The target is the OCT domain of the GTPase Obg from Staphylococcus epidermidis. The site combines strand residues with neighboring helix and loop positions, and the binder is a 120-residue nanobody.

Target sequence: KHTPSADKFTISRDDDGAYVVSGNAIERMFKMTDFNSDPAVRRFARQMRSMGIDDALRERGCSNGDIVRILGGEFEFVE

Starting nanobody: QLQLVESGGGLVQPGGSLRLSCEASGFSVSNGLMGWYRQAPGKQRELVAYILTDDYTNYADSVKGRFTISRDNAKNTVYLQMNSLRPEDTAIYYCAKFRFYAYGDTPDYWGKGTPVTVSS

Computed backbone of the complex, before any changes:
């Protein structure tokens, strides 16, 4: 059976103040991304926005310069 | 404060092996996406291998089957075991903790590198 609700994500905080994003869909996309490819990394960032992750991060107080962490990879949040 | 110190590089004959070490301080390697890059003179930096916090690993096609990335959380250290070395593996090898900007910018936390020379 198809399970599109498995695309949900959660946001938590690490001890150093980073915003941790987890979930089956985002983690799978992270693993599939070729980090030697600038277009692939930009596509990954657009997918995070389309999933509503950027909006959820803003709602939790994430702002310019804060660190977002996915499977240990870190992104500096930029508005 | 955050530091990465690479060691284990050197001069080795083709077909030989080396194990590179990267000792981290200022953070736990169990919490970071850790990887190894290499850069040969006149070439772009190449991502060689990385390991995610759930121990998923990935390798460049040029090193698959020959190189193994691992980590020892107790020693806060990441390793790169390099077997069956070839002259084209000659490069400076850098340990890295990944940090990305949105829109594709990738500022990296890098060590100073450890040189590896595979003489033909």
């Amino acid at each position: 059976k198809h399970t599109p609700s498995a695309d949900k994500f959660t946001i938590s905080r690490d001890d150093d103040g980073a915003y941790v994003v987890s979930g089956n869909a985002i983690e799978r996309m992270f693993k599939m991304t070729d980090f030697n490819s600038d277009p692939a990394v930009r596509r990954f960032a657009r997918q995070m926005r389309s999933m509503g992750i950027d909006d959820a991060l803003r709602e939790r107080g994430c702002s310019n310069g804060d660190i977002v962490r996915i499977l240990g990879g870190e992104f500096e949040f930029v508005e | 404060q955050l530091q990465l110190v690479e060691s284990g590089g050197g001069l080795v004959q083709p077909g030989g092996s080396l194990r590179l070490s990267c000792e981290a301080s200022g953070f736990s390697v169990s919490n970071g996406l850790m990887g190894w890059y290499r850069q040969a003179p006149g070439k772009q930096r190449e991502l060689v291998a990385y390991i995610l916090t759930d121990d998923y690993t990935n390798y460049a096609d040029s090193v698959k089957g020959r190189f193994t990335i691992s980590r020892d959380n107790a020693k806060n250290t990441v390793y790169l075991q390099m077997n069956s070395l070839r002259p084209e593996d000659t490069a400076i090898y850098y340990c890295a903790k990944f940090r990305f900007y949105a829109y594709g910018d990738t500022p990296d936390y890098w060590g100073k590198g450890t040189p590896v020379t595979v003489s033909s």

Every gain, loss or tie in binding below is a computed judgment, and the structures too are modelled, not measured. Numbering is sequential along each chain, with no antibody scheme. Residues belong to the nanobody unless marked as the target's. Each mutant is compared with the parent, the best design so far.

R99L changes a CDR3 arginine that rests against target I67 and forms a salt bridge with target E74. The mutant comes out behind in the prediction. No reliable pose emerges, possibly because leucine removes a positive charge beside an acidic strand.

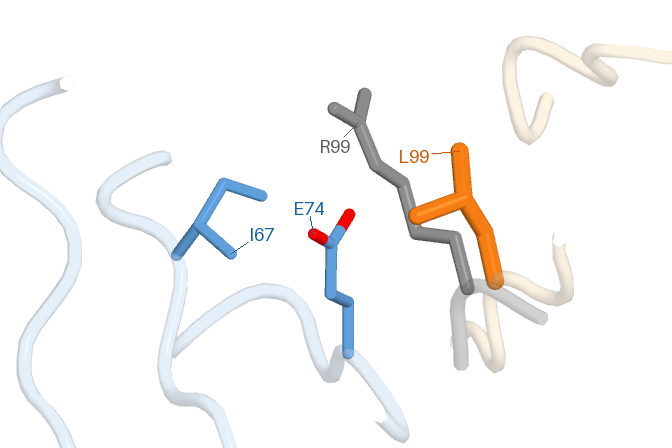
R99L beside target I67 and E74, with the old side chain gray, the new one orange and target residues blue. These views use one predicted model apiece and draw its polar contacts as dashes; a bond that most other predictions lack is treated as absent in the text.

Y56E replaces a CDR2 tyrosine lying against target K31. Predicted binding is probably reduced. Glutamate could in principle pair with lysine, but the pose is uncertain; the ring's contact may be worth more.

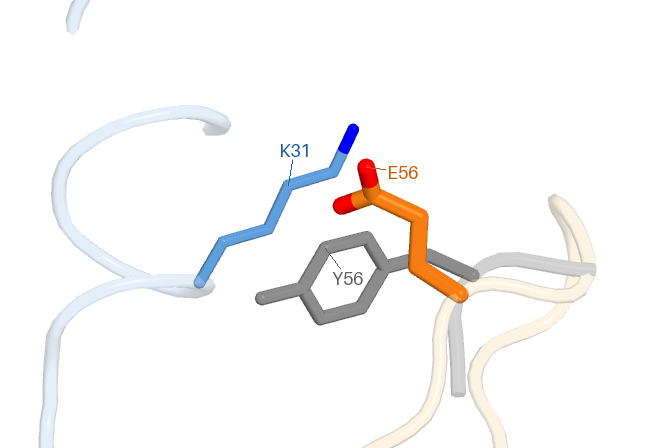
Y56E beside target K31.

G32L/Y56R/K97Y alters that tyrosine, a glycine grazing target G72, and a lysine that pairs with target E74 near the like-charged target R69. The calculation disfavors it. The complex is poorly defined, and losing the salt bridge may outweigh any relief from repulsion, though the mutations cannot be separated.

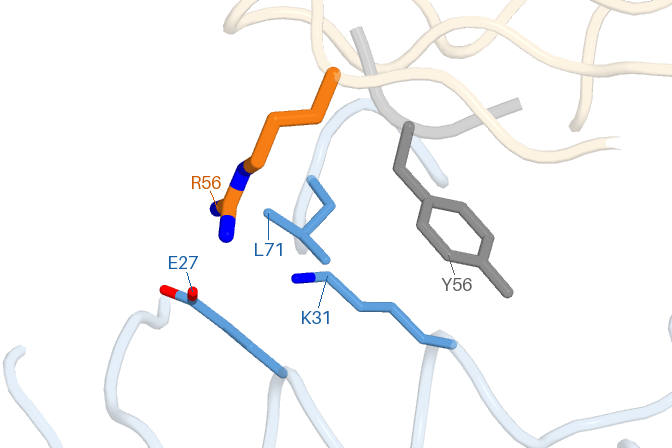
Y56R with target E27, K31 and L71.

N31D/G32A/F100H changes two CDR1 residues that brush target G72, plus a phenylalanine touching target F35 and F75 and bonded through its backbone to target E74. Predicted binding is essentially unchanged, and the parent stays. H100 adds a backbone hydrogen bond to target E76 but leaves target F35, which Y50 and F98 now cover, perhaps in compensation.

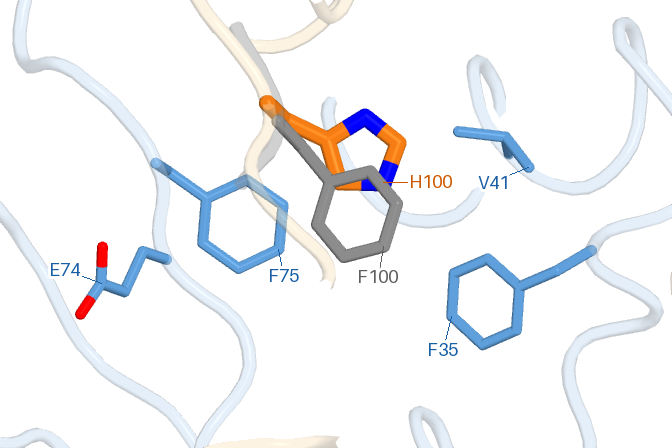
F100H among target F35, V41, E74 and F75.

G32Y/L52V/A102L shortens a leucine nestled among target F30, K31 and L71, and enlarges G32 and A102, which skim target G72 and target E76 and V78, respectively. The combination is computed to be unfavorable. No dependable pose shows why, though valine may underfill the leucine's space.

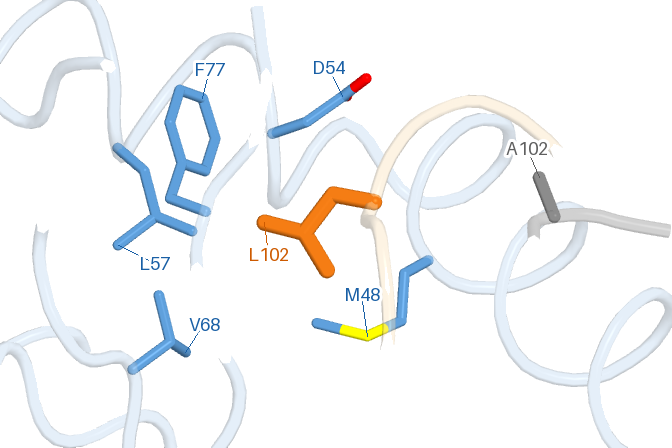
A102L with target M48, D54, L57, V68 and F77, the old binder overlaid on the new pose.

G32Y/F100H/A102T changes the same lightly engaged glycine and alanine, along with the ring touching target F35 and F75. It comes out ahead in the prediction and becomes the parent. Y32 reaches target E74, H100 meets target V41 and F75, and T102 has no lasting contact. F98 also settles against target F35 and G73, and Y50 bonds to the backbone of target T33. Broader packing may explain the gain, but no single mutation can be credited.

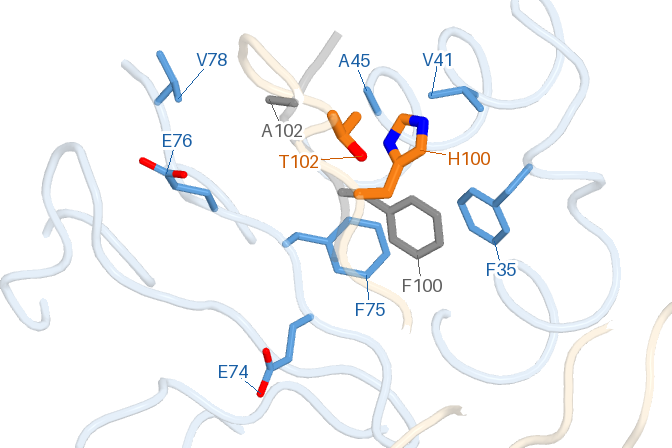
F100H and A102T with target F35, V41, A45, E74, F75, E76 and V78.

T102M lengthens the unengaged threonine. Predicted binding is improved, and the mutation is carried forward. M102 reaches target M48, probably adding a hydrophobic contact that threonine is too short to make.

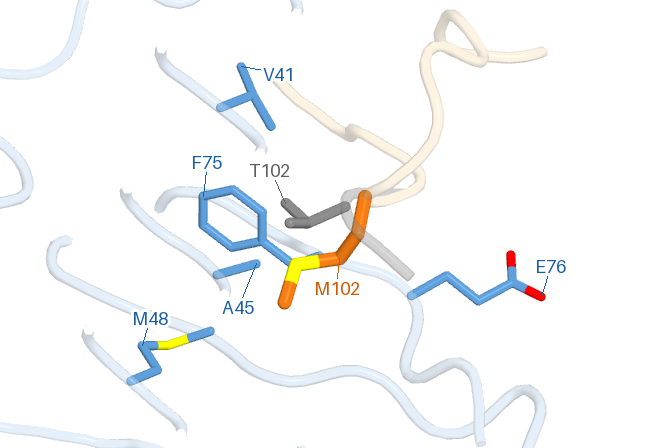
T102M with target V41, A45, M48, F75 and E76.

R99K exchanges the arginine on target I67 and E74 for another cation. It is predicted to be tolerated, without gain, and is not kept. Lysine only brushes target E74, and T53 loses its hold on target L71. Set beside R99L, this suggests that charge matters more here than the exact salt bridge.

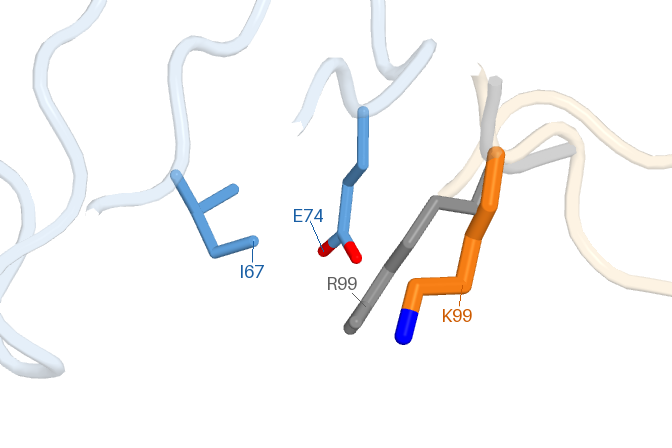
R99K beside target I67 and E74.

Y103R replaces a CDR3 tyrosine that leans on target V78. The calculation rates it level with the parent, which stays. R103 finds no steady partner, suggesting that this contact is dispensable.

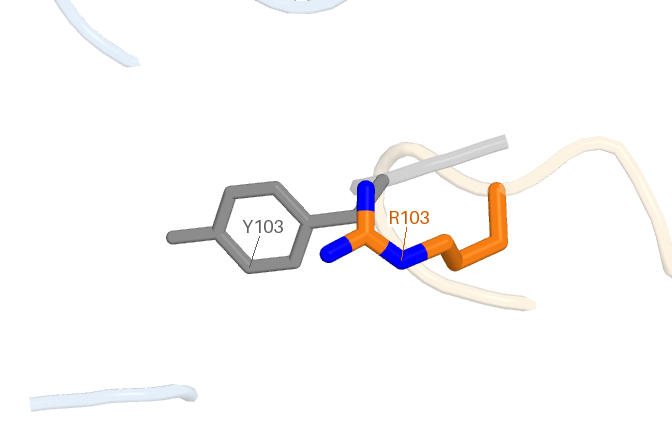
Y103R with the old binder overlaid on the new pose and no target residue near enough to draw.

L52D puts an acid in place of the leucine among target F30, K31 and L71. It is predicted to be severely damaging. The nanobody has no well-defined placement, plausibly because burying a carboxylate against nonpolar side chains costs more than the nearby lysine can repay.

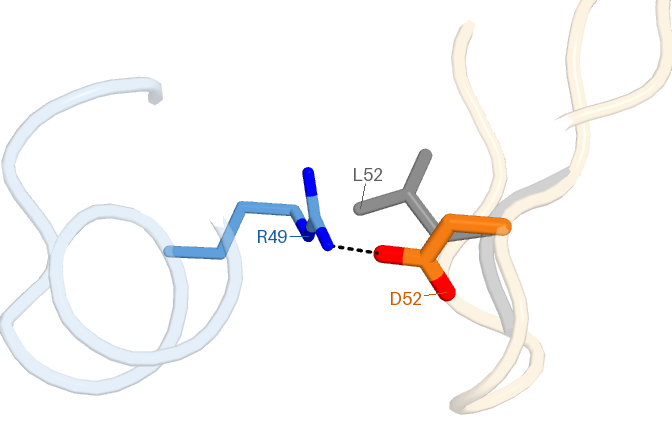
L52D near target R49, the old binder overlaid on the new pose.

D54E/H100M/Y101E alters the salt bridge to target K31, the histidine on target V41 and F75, and a tyrosine that touches and hydrogen-bonds target E76. The mutant falls far behind in the prediction. With no trustworthy pose, repulsion between E101 and target E76 is only one candidate cause.

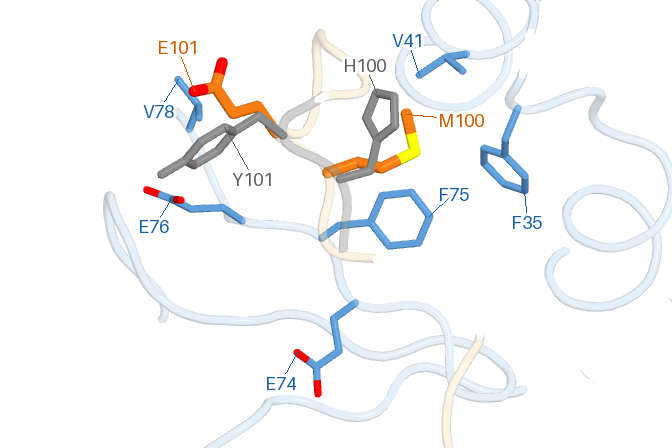
H100M and Y101E with target F35, V41, E74, F75, E76 and V78.

L33M/Y101T/M102T changes the CDR1 leucine covering target F30, G72 and G73, the tyrosine on target E76, and the methionine on target M48. It is strongly favored by the calculation and becomes the parent. M33 keeps the leucine's contacts, including a backbone bond to target G72. T101 merely grazes target E76, T102 disengages, and Y103 leaves target V78. These contacts do not explain the gain. Since methionine earlier outperformed threonine at 102, the benefit probably comes from L33M, Y101T or both.

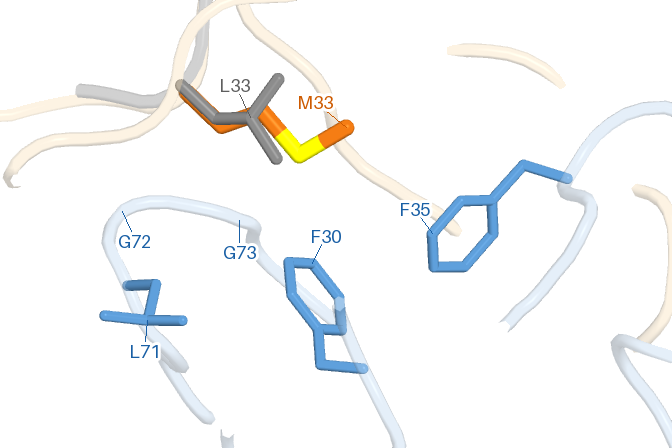
L33M among target F30, F35, L71, G72 and G73.

N31R replaces an asparagine in glancing contact with target R69 and G72. Predicted binding is sharply reduced. R31 forms salt bridges with target D14 and D15, but F98 loses target G73 and F75, and H100 also leaves target F75. Reaching the acids may pull the nanobody away from more valuable packing.

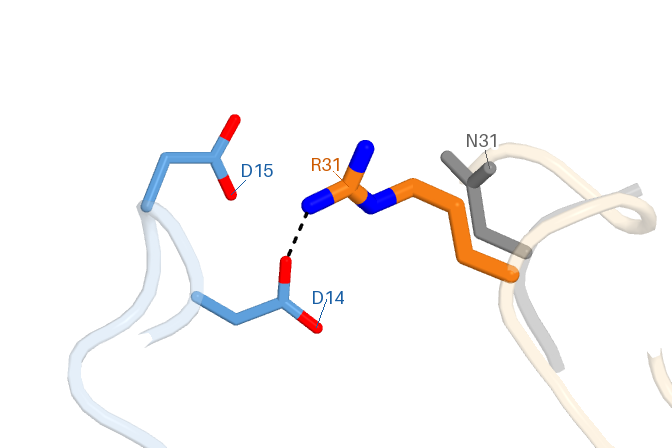
N31R beside target D14 and D15.

N31S/M33H/D54Q changes that asparagine, the methionine over target F30, and the aspartate that pairs with target K31 and touches target L71. The set is computed to be highly unfavorable. The pose is unresolved; a polar ring on a hydrophobic patch and a lost charge pair could both contribute.

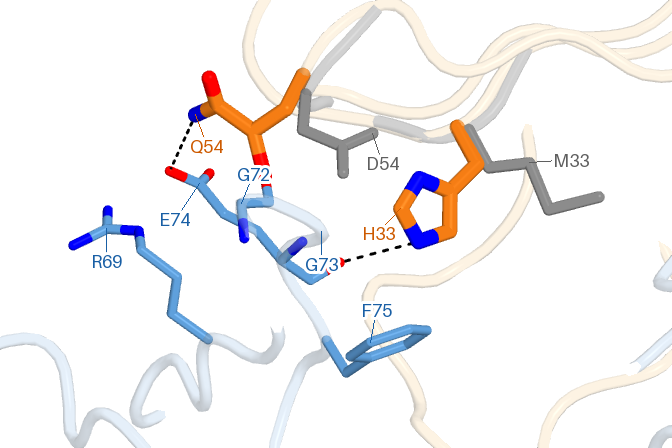
M33H and D54Q with target R69, G72, G73, E74 and F75, the old binder overlaid on the new pose.

T53S removes a methyl group from a threonine that touches target L71 and hydrogen-bonds its backbone. Predicted binding is about the same, so the parent stays. Serine loses the packing but keeps both main-chain and side-chain bonds, which appear to matter more.

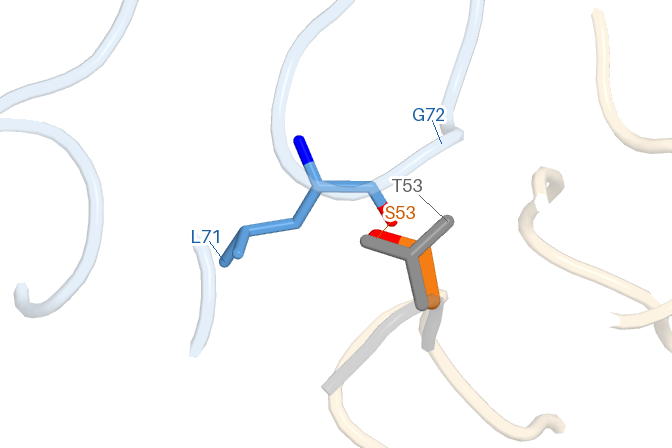
T53S beside target L71 and G72.

Y56Q/R99W/T101H replaces the tyrosine on target K31, the arginine on target I67 and E74, and the threonine near target E76. The calculation strongly disfavors it. W99 lies against target E74 and E76, and H101 bonds to the latter, but the salt bridge at 99 is gone, Q56 scarcely reaches target K31, and L52 leaves target F30. The new contacts apparently cannot repay these losses.

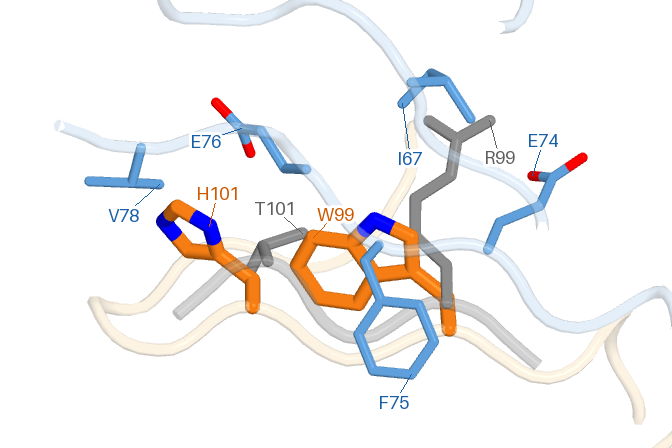
R99W and T101H with target I67, E74, F75, E76 and V78.

T53W substitutes a large ring for the threonine bonded to target L71. It comes out far behind in the prediction. Tryptophan still touches that leucine, but the hydrogen bonds vanish, Y32 leaves target E74, and M33 loses its packing against target G72. The bulk probably displaces the neighboring loops.

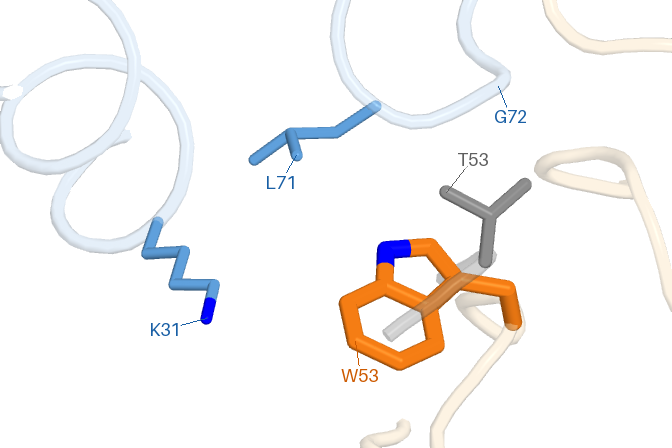
T53W with target K31, L71 and G72.

The best design overall is G32Y/L33M/F100H/Y101T/A102T. Its predicted binding is greatly improved over the start, and its interface is modelled with confidence.

Final nanobody: QLQLVESGGGLVQPGGSLRLSCEASGFSVSNYMMGWYRQAPGKQRELVAYILTDDYTNYADSVKGRFTISRDNAKNTVYLQMNSLRPEDTAIYYCAKFRHTTYGDTPDYWGKGTPVTVSS

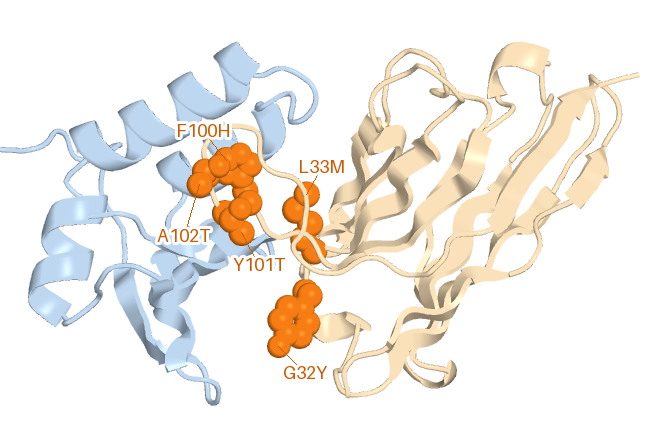
The final complex, with the target pale blue, the nanobody pale orange and side chains that differ from the start as orange spheres.

The predictions favor a binder that covers target F30, L71, G72 and G73 with nonpolar side chains, here M33 and L52. Beside them, they favor a small hydroxyl residue at 53 for the backbone of target L71, and probably an acid at 54 and an aromatic ring at 56 around target K31. Along the target strand from E74 to E76, F98 and H100 supply backbone hydrogen bonds while their rings cover target F35, V41 and F75. Y32, K97 and a cation at 99 surround target E74. Small threonines suffice at 101 and 102 alongside M33, and 103 tolerates arginine.

The calculations argue against an acid at 52, bulk at 53, an uncharged residue at 99 and arginine at 31. On this target, they favor preserving the central packing and backbone bonds over reaching for extra salt bridges at the rim.